# Designing an antibody Fv against a Bdellovibrio OmpA-like protein

Our target is an OmpA-like domain-containing protein from Bdellovibrio bacteriovorus.

Target sequence: MTSIIRLALALGFVGAITYAQPDVELATARMVGASQVAPVFFEPGKNNMNGEEKKELRSFFTSLRESDKIKSVRVLSWGDREYPAKDEKASAKQISLAKDRADSIKKFLQQDLKIDSVDTHNMTERPSKLSELFKTDDYEVKSSAEATGAAPAQNKTGVFEEMARSTTALVLVVLQ

Starting Fv, with heavy (H:) and light (L:) chains each numbered sequentially: VH: QVQLVQSGGGVVQPGRSLKLSCLASGYISNLFGMNWVKQRPGRGLEWIGRIFMGNGDTHYNQDFKDRFTISRDKSKNTLYLQMNSLRPEDTAVYYCARELLLYFSDWGQGTLVTVSS VL: DIQMTQSPSTLSASVGDRVTITCKASENIEEALSWYQQKPGKAPKLLIYGASNLRTGVPSRFSGSGSGTDFTLTISSLQPDDFATYYCGQAFSQSDTFGQGTKVEVK

Co-folded model of the target and the binder:
Amino acid sequence: MTSIIRLALALGFVGAITYAQPDVELATARMVGASQVAPVFFEPGKNNMNGEEKKELRSFFTSLRESDKIKSVRVLSWGDREYPAKDEKASAKQISLAKDRADSIKKFLQQDLKIDSVDTHNMTERPSKLSELFKTDDYEVKSSAEATGAAPAQNKTGVFEEMARSTTALVLVVLQ
Amino acid sequence: QVQLVQSGGGVVQPGRSLKLSCLASGYISNLFGMNWVKQRPGRGLEWIGRIFMGNGDTHYNQDFKDRFTISRDKSKNTLYLQMNSLRPEDTAVYYCARELLLYFSDWGQGTLVTVSS
Amino acid sequence: DIQMTQSPSTLSASVGDRVTITCKASENIEEALSWYQQKPGKAPKLLIYGASNLRTGVPSRFSGSGSGTDFTLTISSLQPDDFATYYCGQAFSQSDTFGQGTKVEVK
């Protein structure tokens, strides 16, 4: 059985290589030392977390069997568009939307889950030249996400369509 | 396996100050808060406040904010409660506790403070 | 602040009894409820977190249930070691609060 997704990737016409797939999100997490990943979804143009997303994210953290071993938490956030190409700059509005989404998640983690020291990465903006030169965490996270295709993924043959292809944020958890 | 060992209690007169200590053995994550909890004799538990060991941010129960201050010494893995202008109703056992994802996973042995004239 | 109300305040029971303690929150706290056991002169000890998750090392005769505002701690067959005071606590809000306690004593 040859799926339309497999054919599209072989032809390269969709640009799906730049989009996240379920396996590529986990692969991106592993490349930055994370072992767990949770998506968070926002309505277009909005940066507030609704009650369902808060409940899902709370459940994600409280279900971790080794919560005393959480070393760090990272948030990758997008505006209402994919990660820009090298010759492309997203609008200030979309860059600001991605930042506001990350800030909402960070606030929720601190105030509601009593988790602090959360790192954020704006996935609607490429790393600065200084960040790239010094191989900062921001550069490494964005480079890993691009290399693994962590843009929203089209599902492969089989199980289901992954929401990660249209996710507006990913929460990565590093365990010790 | 965190152990919290407390010290600094005693008997003091009203209006005086005390500083309680809580020494943590084992790993204390920068991500989670350390807390103080008050228990008056024959009464229940009352949360005083929280400090994040990493960045030092604090959050207080409003009933204690004006007189009690939480601080930490990260290099000594130690949490402090500074209690000022003590009153007889501050007579209690004071616990330090580690909070993980919405529960107090580990508690110190408690420190008795008695405020009497 | 979210107020936590336990009942009963005191419960007399015999070894082997099934014991049920309830805790009611003044507003929805989802599953962000914990149960603690405290014996005289000792610090509280966590039994259950997230309403129903048994902490490692706690005997399986302890169980918790509930969501939202109404929560229950159950001891399926009371043992001599279980005579203690039990507290529920919520950490759903920034200001943590506890129930007033339930003393389980020998009948």

Every structure and outcome here is a computational prediction, with no assay behind it.

## 1. H:R50N

Against the starting design, our baseline, H:R50N is predicted to leave a far poorer binder. In CDR-H2, H:R50 lies against the target's K114 despite their shared positive charge. Asparagine removes that repulsion, yet the complex can no longer be modelled reliably. Perhaps arginine's long side chain matters more than its charge.

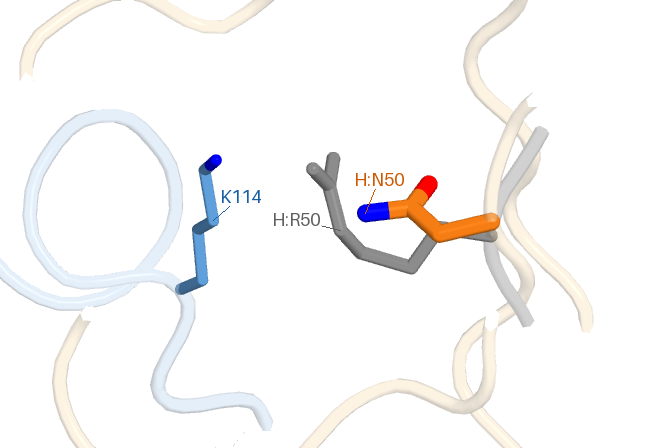
H:R50N beside target K114, with the old side chain gray, the new one orange and target residues blue. Here and below, any dashes link polar atoms that lie close in one sampled model; the description keeps to bonds found in a majority of the models.

## 2. H:F32L

Applied to the baseline, H:F32L is predicted to strongly disfavor binding. This CDR-H1 phenylalanine rests against I70 in a target loop, and with leucine no dependable binding mode emerges. Both are hydrophobic, so we can infer that the ring's size or flat shape counts.

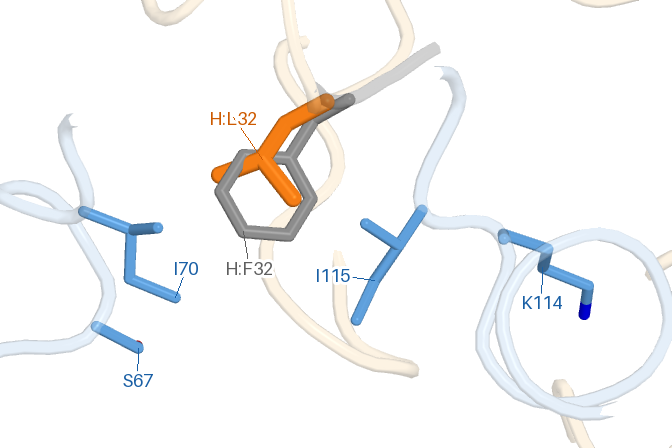
H:F32L with target S67, I70, K114 and I115.

## 3. H:L101I

The H:L101I variant is expected to bind more tightly than the baseline. Isoleucine keeps this CDR-H3 position's contacts with target F61, S67 and I115, and adds T62. Branching nearer the backbone may suit this largely hydrophobic patch. The gain comes even though H:E99 trades its salt bridge with K114 for simple contact, and L:Q94 loses a hydrogen bond to the Q111 backbone. We carry H:L101I forward as the new baseline.

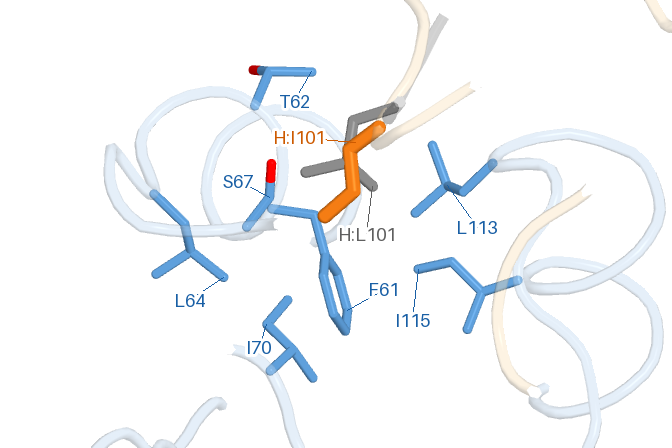
H:L101I among target F61, T62, S67 and I115.

## 4. H:L102V, L:L54R and L:F92W

Together, H:L102V, L:L54R and L:F92W sharply decrease the computed affinity. In the baseline, H:L102 sits against the target's helical residues R58, T62 and L113, L:F92 also meets R58, and L:L54 only grazes R65. Valine shortens one contact residue, tryptophan enlarges another, and arginine brings positive charge near R65. The variant has no trustworthy placement, and we cannot separate these effects.

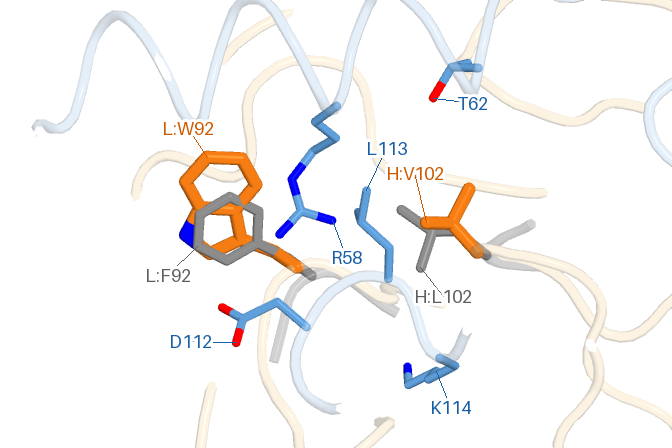
H:L102V and L:F92W near target R58, T62 and L113.

## 5. H:D57E, H:L102I and L:Y49H

The replacements H:D57E, H:L102I and L:Y49H are predicted to give a much weaker binder. H:D57 hydrogen-bonds to target Q110, while framework residue L:Y49 skims T62, L64 and R65. Glutamate lengthens the hydrogen-bonding side chain, histidine shrinks the ring, and isoleucine reshapes the residue facing L113. Each looks conservative, but together they leave the binding mode uncertain.

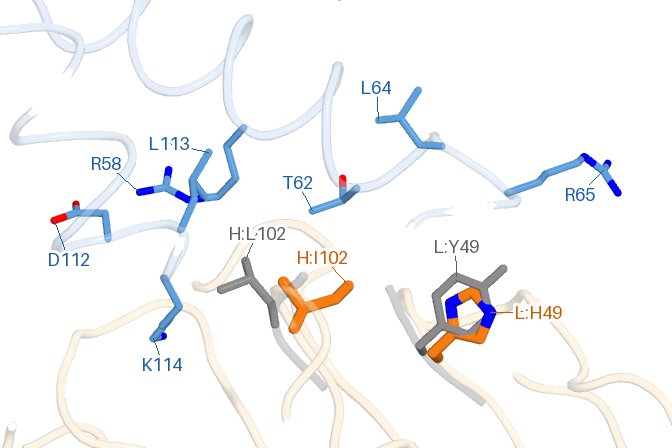
H:L102I and L:Y49H with target R58, T62, L64, R65 and L113.

## 6. H:L31A

On this baseline, H:L31A is about neutral for predicted binding. The CDR-H1 leucine touches target I70, S72, I115 and S117. Alanine retains only I70 among these, along with the backbone-to-backbone hydrogen bond to D116. New hydrogen bonds, from H:S29 to the I70 backbone and from the H:G54 backbone to D116, may compensate. With no gain, we keep leucine.

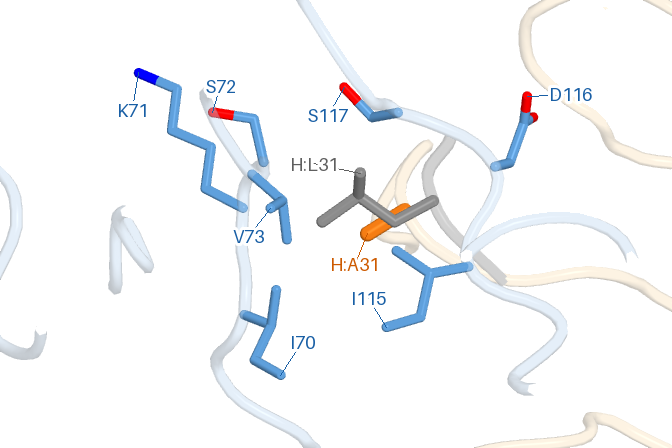
H:L31A with target I70, S72, I115, D116 and S117.

## 7. H:S29K, H:N55T and H:E99D

With H:S29K, H:N55T and H:E99D, the Fv is expected to bind about as tightly as the baseline. Lysine reaches target I70 and K71, where serine hardly made contact. Threonine preserves hydrogen bonding to D116 and adds a backbone bond and closer contact. However, the shorter aspartate nearly loses K114, L:D96 gives up its K114 salt bridge, and L:E30 leaves target K55. Gains and losses plausibly cancel, and the baseline stays.

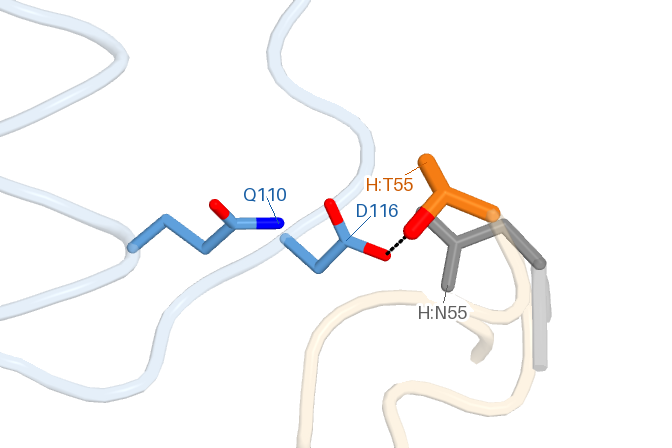
H:N55T beside target Q110 and D116.

## 8. H:D57T, H:I101V and H:L102F

Combining H:D57T, H:I101V and H:L102F greatly lowers the modelled affinity. Threonine replaces the aspartate that bonds to target Q110, valine trims the side chain against F61 and I115, and phenylalanine adds bulk beside R58 and L113. No credible complex results. A poorer fit of the CDR-H3 tip is one possibility, though no replacement is isolated here.

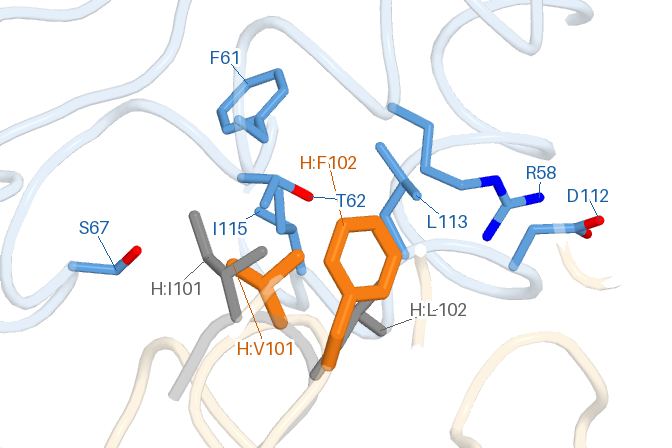
H:L102F and H:I101V with target R58, F61, T62, L113 and I115.

## 9. H:L31Y, H:F32D and L:D96Q

Relative to the baseline, H:L31Y, H:F32D and L:D96Q leave a far poorer predicted binder. Tyrosine enlarges the residue beside target I70 and I115, aspartate puts charge where a ring met S67 and I70, and glutamine removes the charge paired with K114. Any of these could explain why the model finds no convincing arrangement.

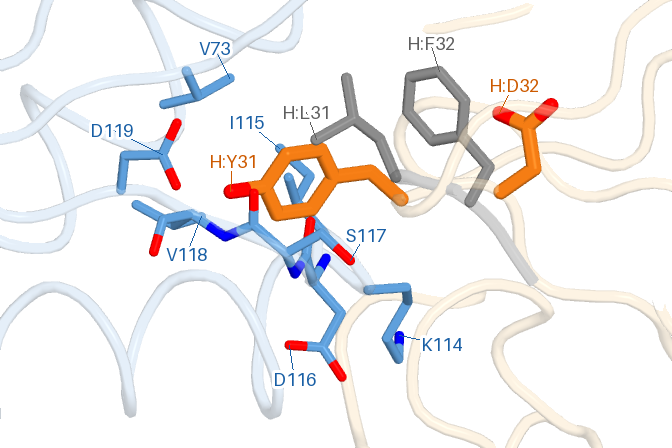
H:L31Y and H:F32D, laid onto the baseline pose, near target V73, K114, I115 and D116.

## 10. H:L31T, L:Y49E and L:F92S

Applied together, H:L31T, L:Y49E and L:F92S heavily disfavor binding in the prediction. Threonine brings a hydroxyl toward target I70 and I115, serine removes the ring against R58, and glutamate replaces a tyrosine at the edge of the interface. The Fv's position becomes unreliable, perhaps because so much nonpolar surface disappears at once.

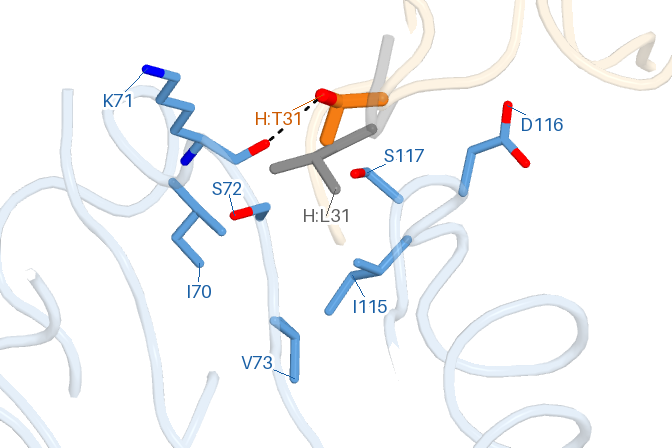
H:L31T among target I70, S72, I115 and S117.

## 11. H:F52Y, H:L100Q and L:F92Y

The variant with H:F52Y, H:L100Q and L:F92Y is predicted to bind more tightly than the baseline. H:Y52 keeps its ring against target K114 and D116, lets go of Q110, and gains a hydrogen bond to the K114 backbone. The other replacements loosen contacts: H:Q100 leaves D68 and just brushes K69, while L:Y92 scarcely reaches R58.

Elsewhere, H:L31 exchanges S117 for V73, H:F32 gains I115, H:I101 loses T62, H:E99 leaves K114, and H:R98 approaches the like-charged K69. The new hydrogen bond is an attractive explanation, but it is not tested alone. All three replacements enter the baseline.

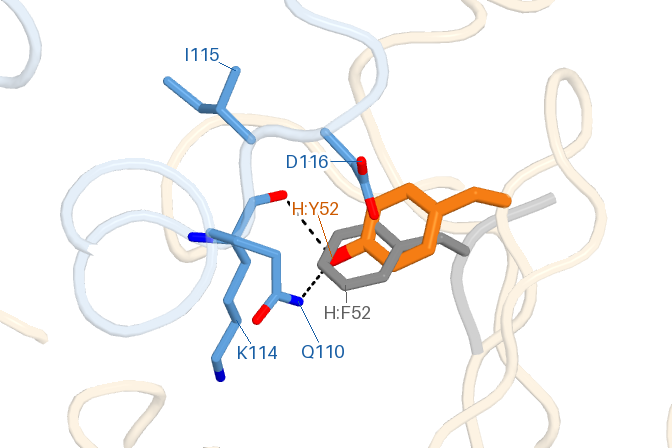
H:F52Y with target Q110, K114, I115 and D116.

## 12. H:Y27L, H:N30L and H:Y103P

As a set, H:Y27L, H:N30L and H:Y103P substantially decrease the expected affinity. H:Y27 only skirts target K71 and Q176, H:N30 bonds through its backbone to S117, and H:Y103 leans against E66. Leucine could in principle keep that backbone bond, whereas proline removes a ring and constrains CDR-H3. With no dependable structure, the cause stays open.

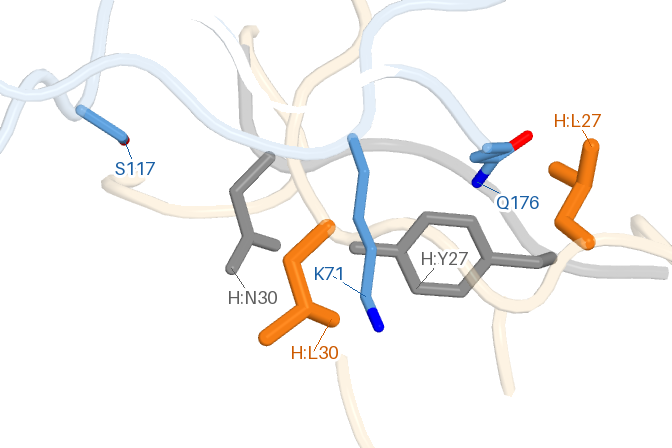
H:Y27L and H:N30L, laid onto the baseline pose, near target K71, S117 and Q176.

## 13. H:L31R, H:H59S and H:I101F

Against the baseline, H:L31R, H:H59S and H:I101F are predicted to make a much poorer binder. Arginine introduces charge beside target I70, V73 and I115, serine may be too short to keep histidine's hydrogen bond to Q110, and phenylalanine may crowd F61 and I70. The modelled binding mode is too uncertain to tell us which matters.

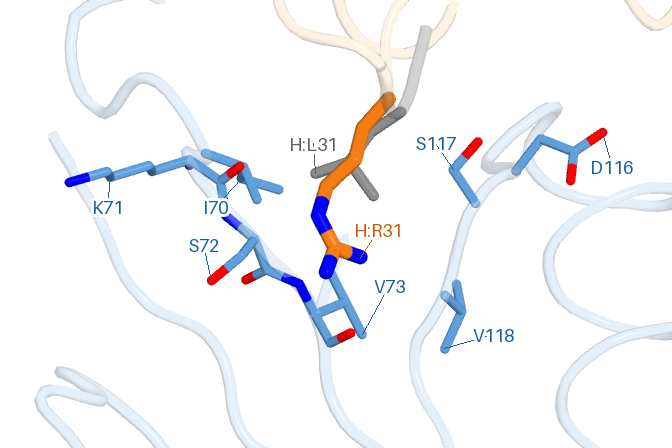
H:L31R, laid onto the baseline pose, with target I70, S72, V73 and D116.

## 14. H:L31A

Applied to the present baseline, H:L31A disfavors predicted binding. The backbone bond to target D116 survives, but contacts with I70, S72, V73 and I115 all go. H:N30 also loses its bond to S117, and H:Y52 its close fit against K114. H:Y27 gains Q176, H:S29 bonds to the I70 backbone, and H:R98 moves away from K69, apparently without making up the loss.

In design 6, this same replacement was neutral, and alanine still touched I70. The value of leucine seems to depend on the surrounding interface, and here we keep it.

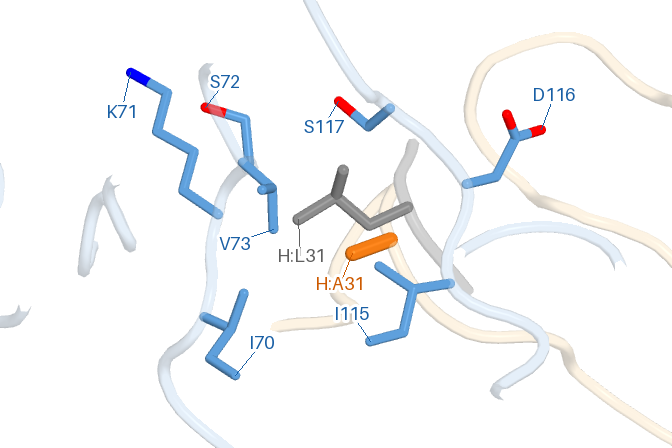
H:L31A with target I70, S72, V73, I115 and D116.

## 15. H:L31A, L:A91G and L:Q94T

With H:L31A, L:A91G and L:Q94T, the Fv is expected to bind far less tightly. Alanine again sheds leucine's side-chain contacts. In CDR-L3, glycine preserves the backbone bond to target K114, but threonine loses glutamine's hydrogen bonds to the Q110 and Q111 backbone. H:Y103 also leaves E66. The drop exceeds that for H:L31A alone, suggesting an added cost from shorter reach, greater loop flexibility or both.

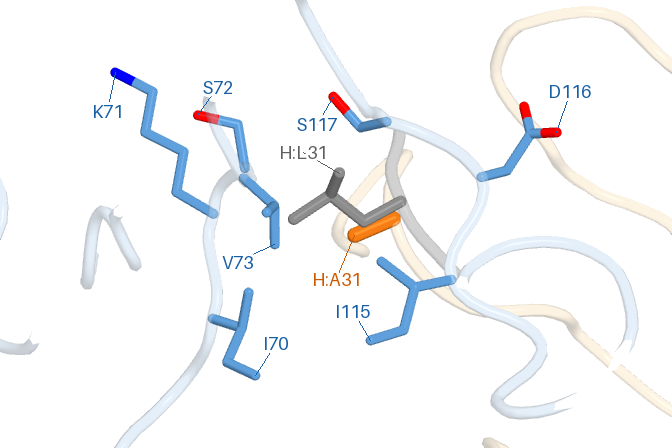
H:L31A beside target I70, V73, I115 and D116.

## 16. H:L31A, L:N53F and L:S93G

Together, H:L31A, L:N53F and L:S93G steeply reduce the computed affinity. Alanine keeps only its backbone bond to target D116. Phenylalanine gains S63 where asparagine had no steady partner, and glycine retains the backbone bond to K114. H:Q100 gains a bond to the D68 backbone, while H:Y103 loses E66. These contacts do not readily explain a drop so much larger than with H:L31A alone.

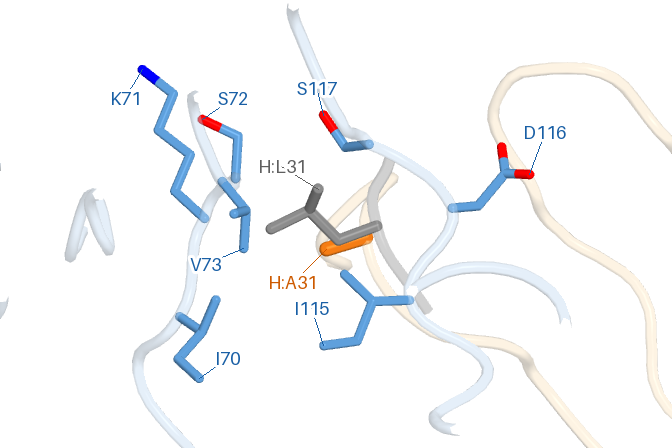
H:L31A near target I70, S72, V73 and I115.

## 17. H:L102P

H:L102P is predicted to leave a far weaker binder than the baseline. This leucine lies against target L113 and K114, and with proline the Fv finds no reliable placement. Proline shortens the hydrophobic reach and restricts the backbone, either of which could disturb CDR-H3.

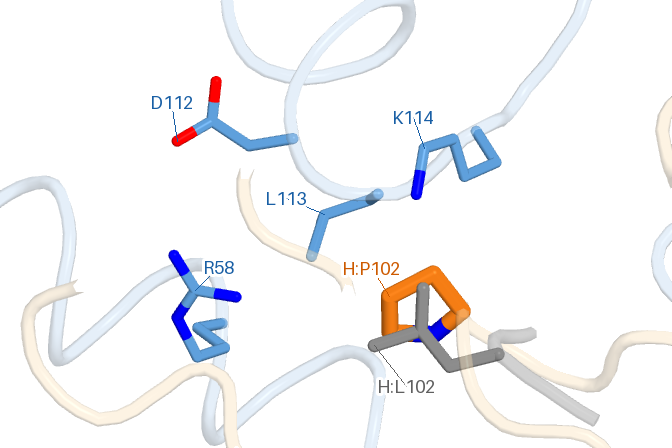
H:L102P with target R58, D112, L113 and K114.

## What this target wants from a binder

The best Fv is design 11, carrying H:F52Y, H:L100Q, H:L101I and L:F92Y. It is predicted to bind far better than the start, with a confidently modelled interface.

Final sequence: VH: QVQLVQSGGGVVQPGRSLKLSCLASGYISNLFGMNWVKQRPGRGLEWIGRIYMGNGDTHYNQDFKDRFTISRDKSKNTLYLQMNSLRPEDTAVYYCAREQILYFSDWGQGTLVTVSS VL: DIQMTQSPSTLSASVGDRVTITCKASENIEEALSWYQQKPGKAPKLLIYGASNLRTGVPSRFSGSGSGTDFTLTISSLQPDDFATYYCGQAYSQSDTFGQGTKVEVK

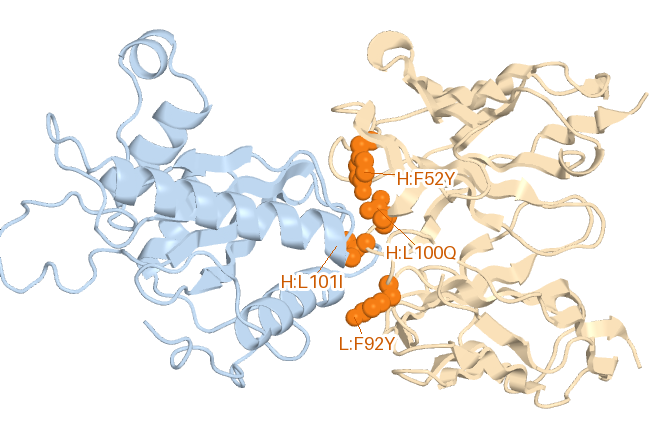
The final complex, with the target pale blue, the binder pale orange and side chains that differ from the start as orange spheres.

The predictions favor hydrophobic side chains of particular shapes against target F61, I70, V73, L113 and I115. That means leucine at H:31, phenylalanine at H:32, isoleucine at H:101 and leucine at H:102. Every design that changes H:L102 fares much worse, although only proline is tested alone.

They also favor polar partners around the target loop from K114 to S117. H:Y52 and the backbones of L:A91 and L:S93 hydrogen-bond to K114, and L:D96 pairs with its charge. H:N55 and the H:L31 backbone hold D116. Nearby, L:Q94 reaches the Q110 and Q111 backbone. Salt bridges from L:E30 to R58 and from L:R55 to E66 complete the modelled interface, though neither residue is varied.

The predictions argue against shrinking H:F32, putting proline at H:102 or, in the final setting, trimming H:L31. They also caution against removing H:R50 merely because it sits near a like charge. Here, side-chain fit appears to be a better guide than charge pairing alone.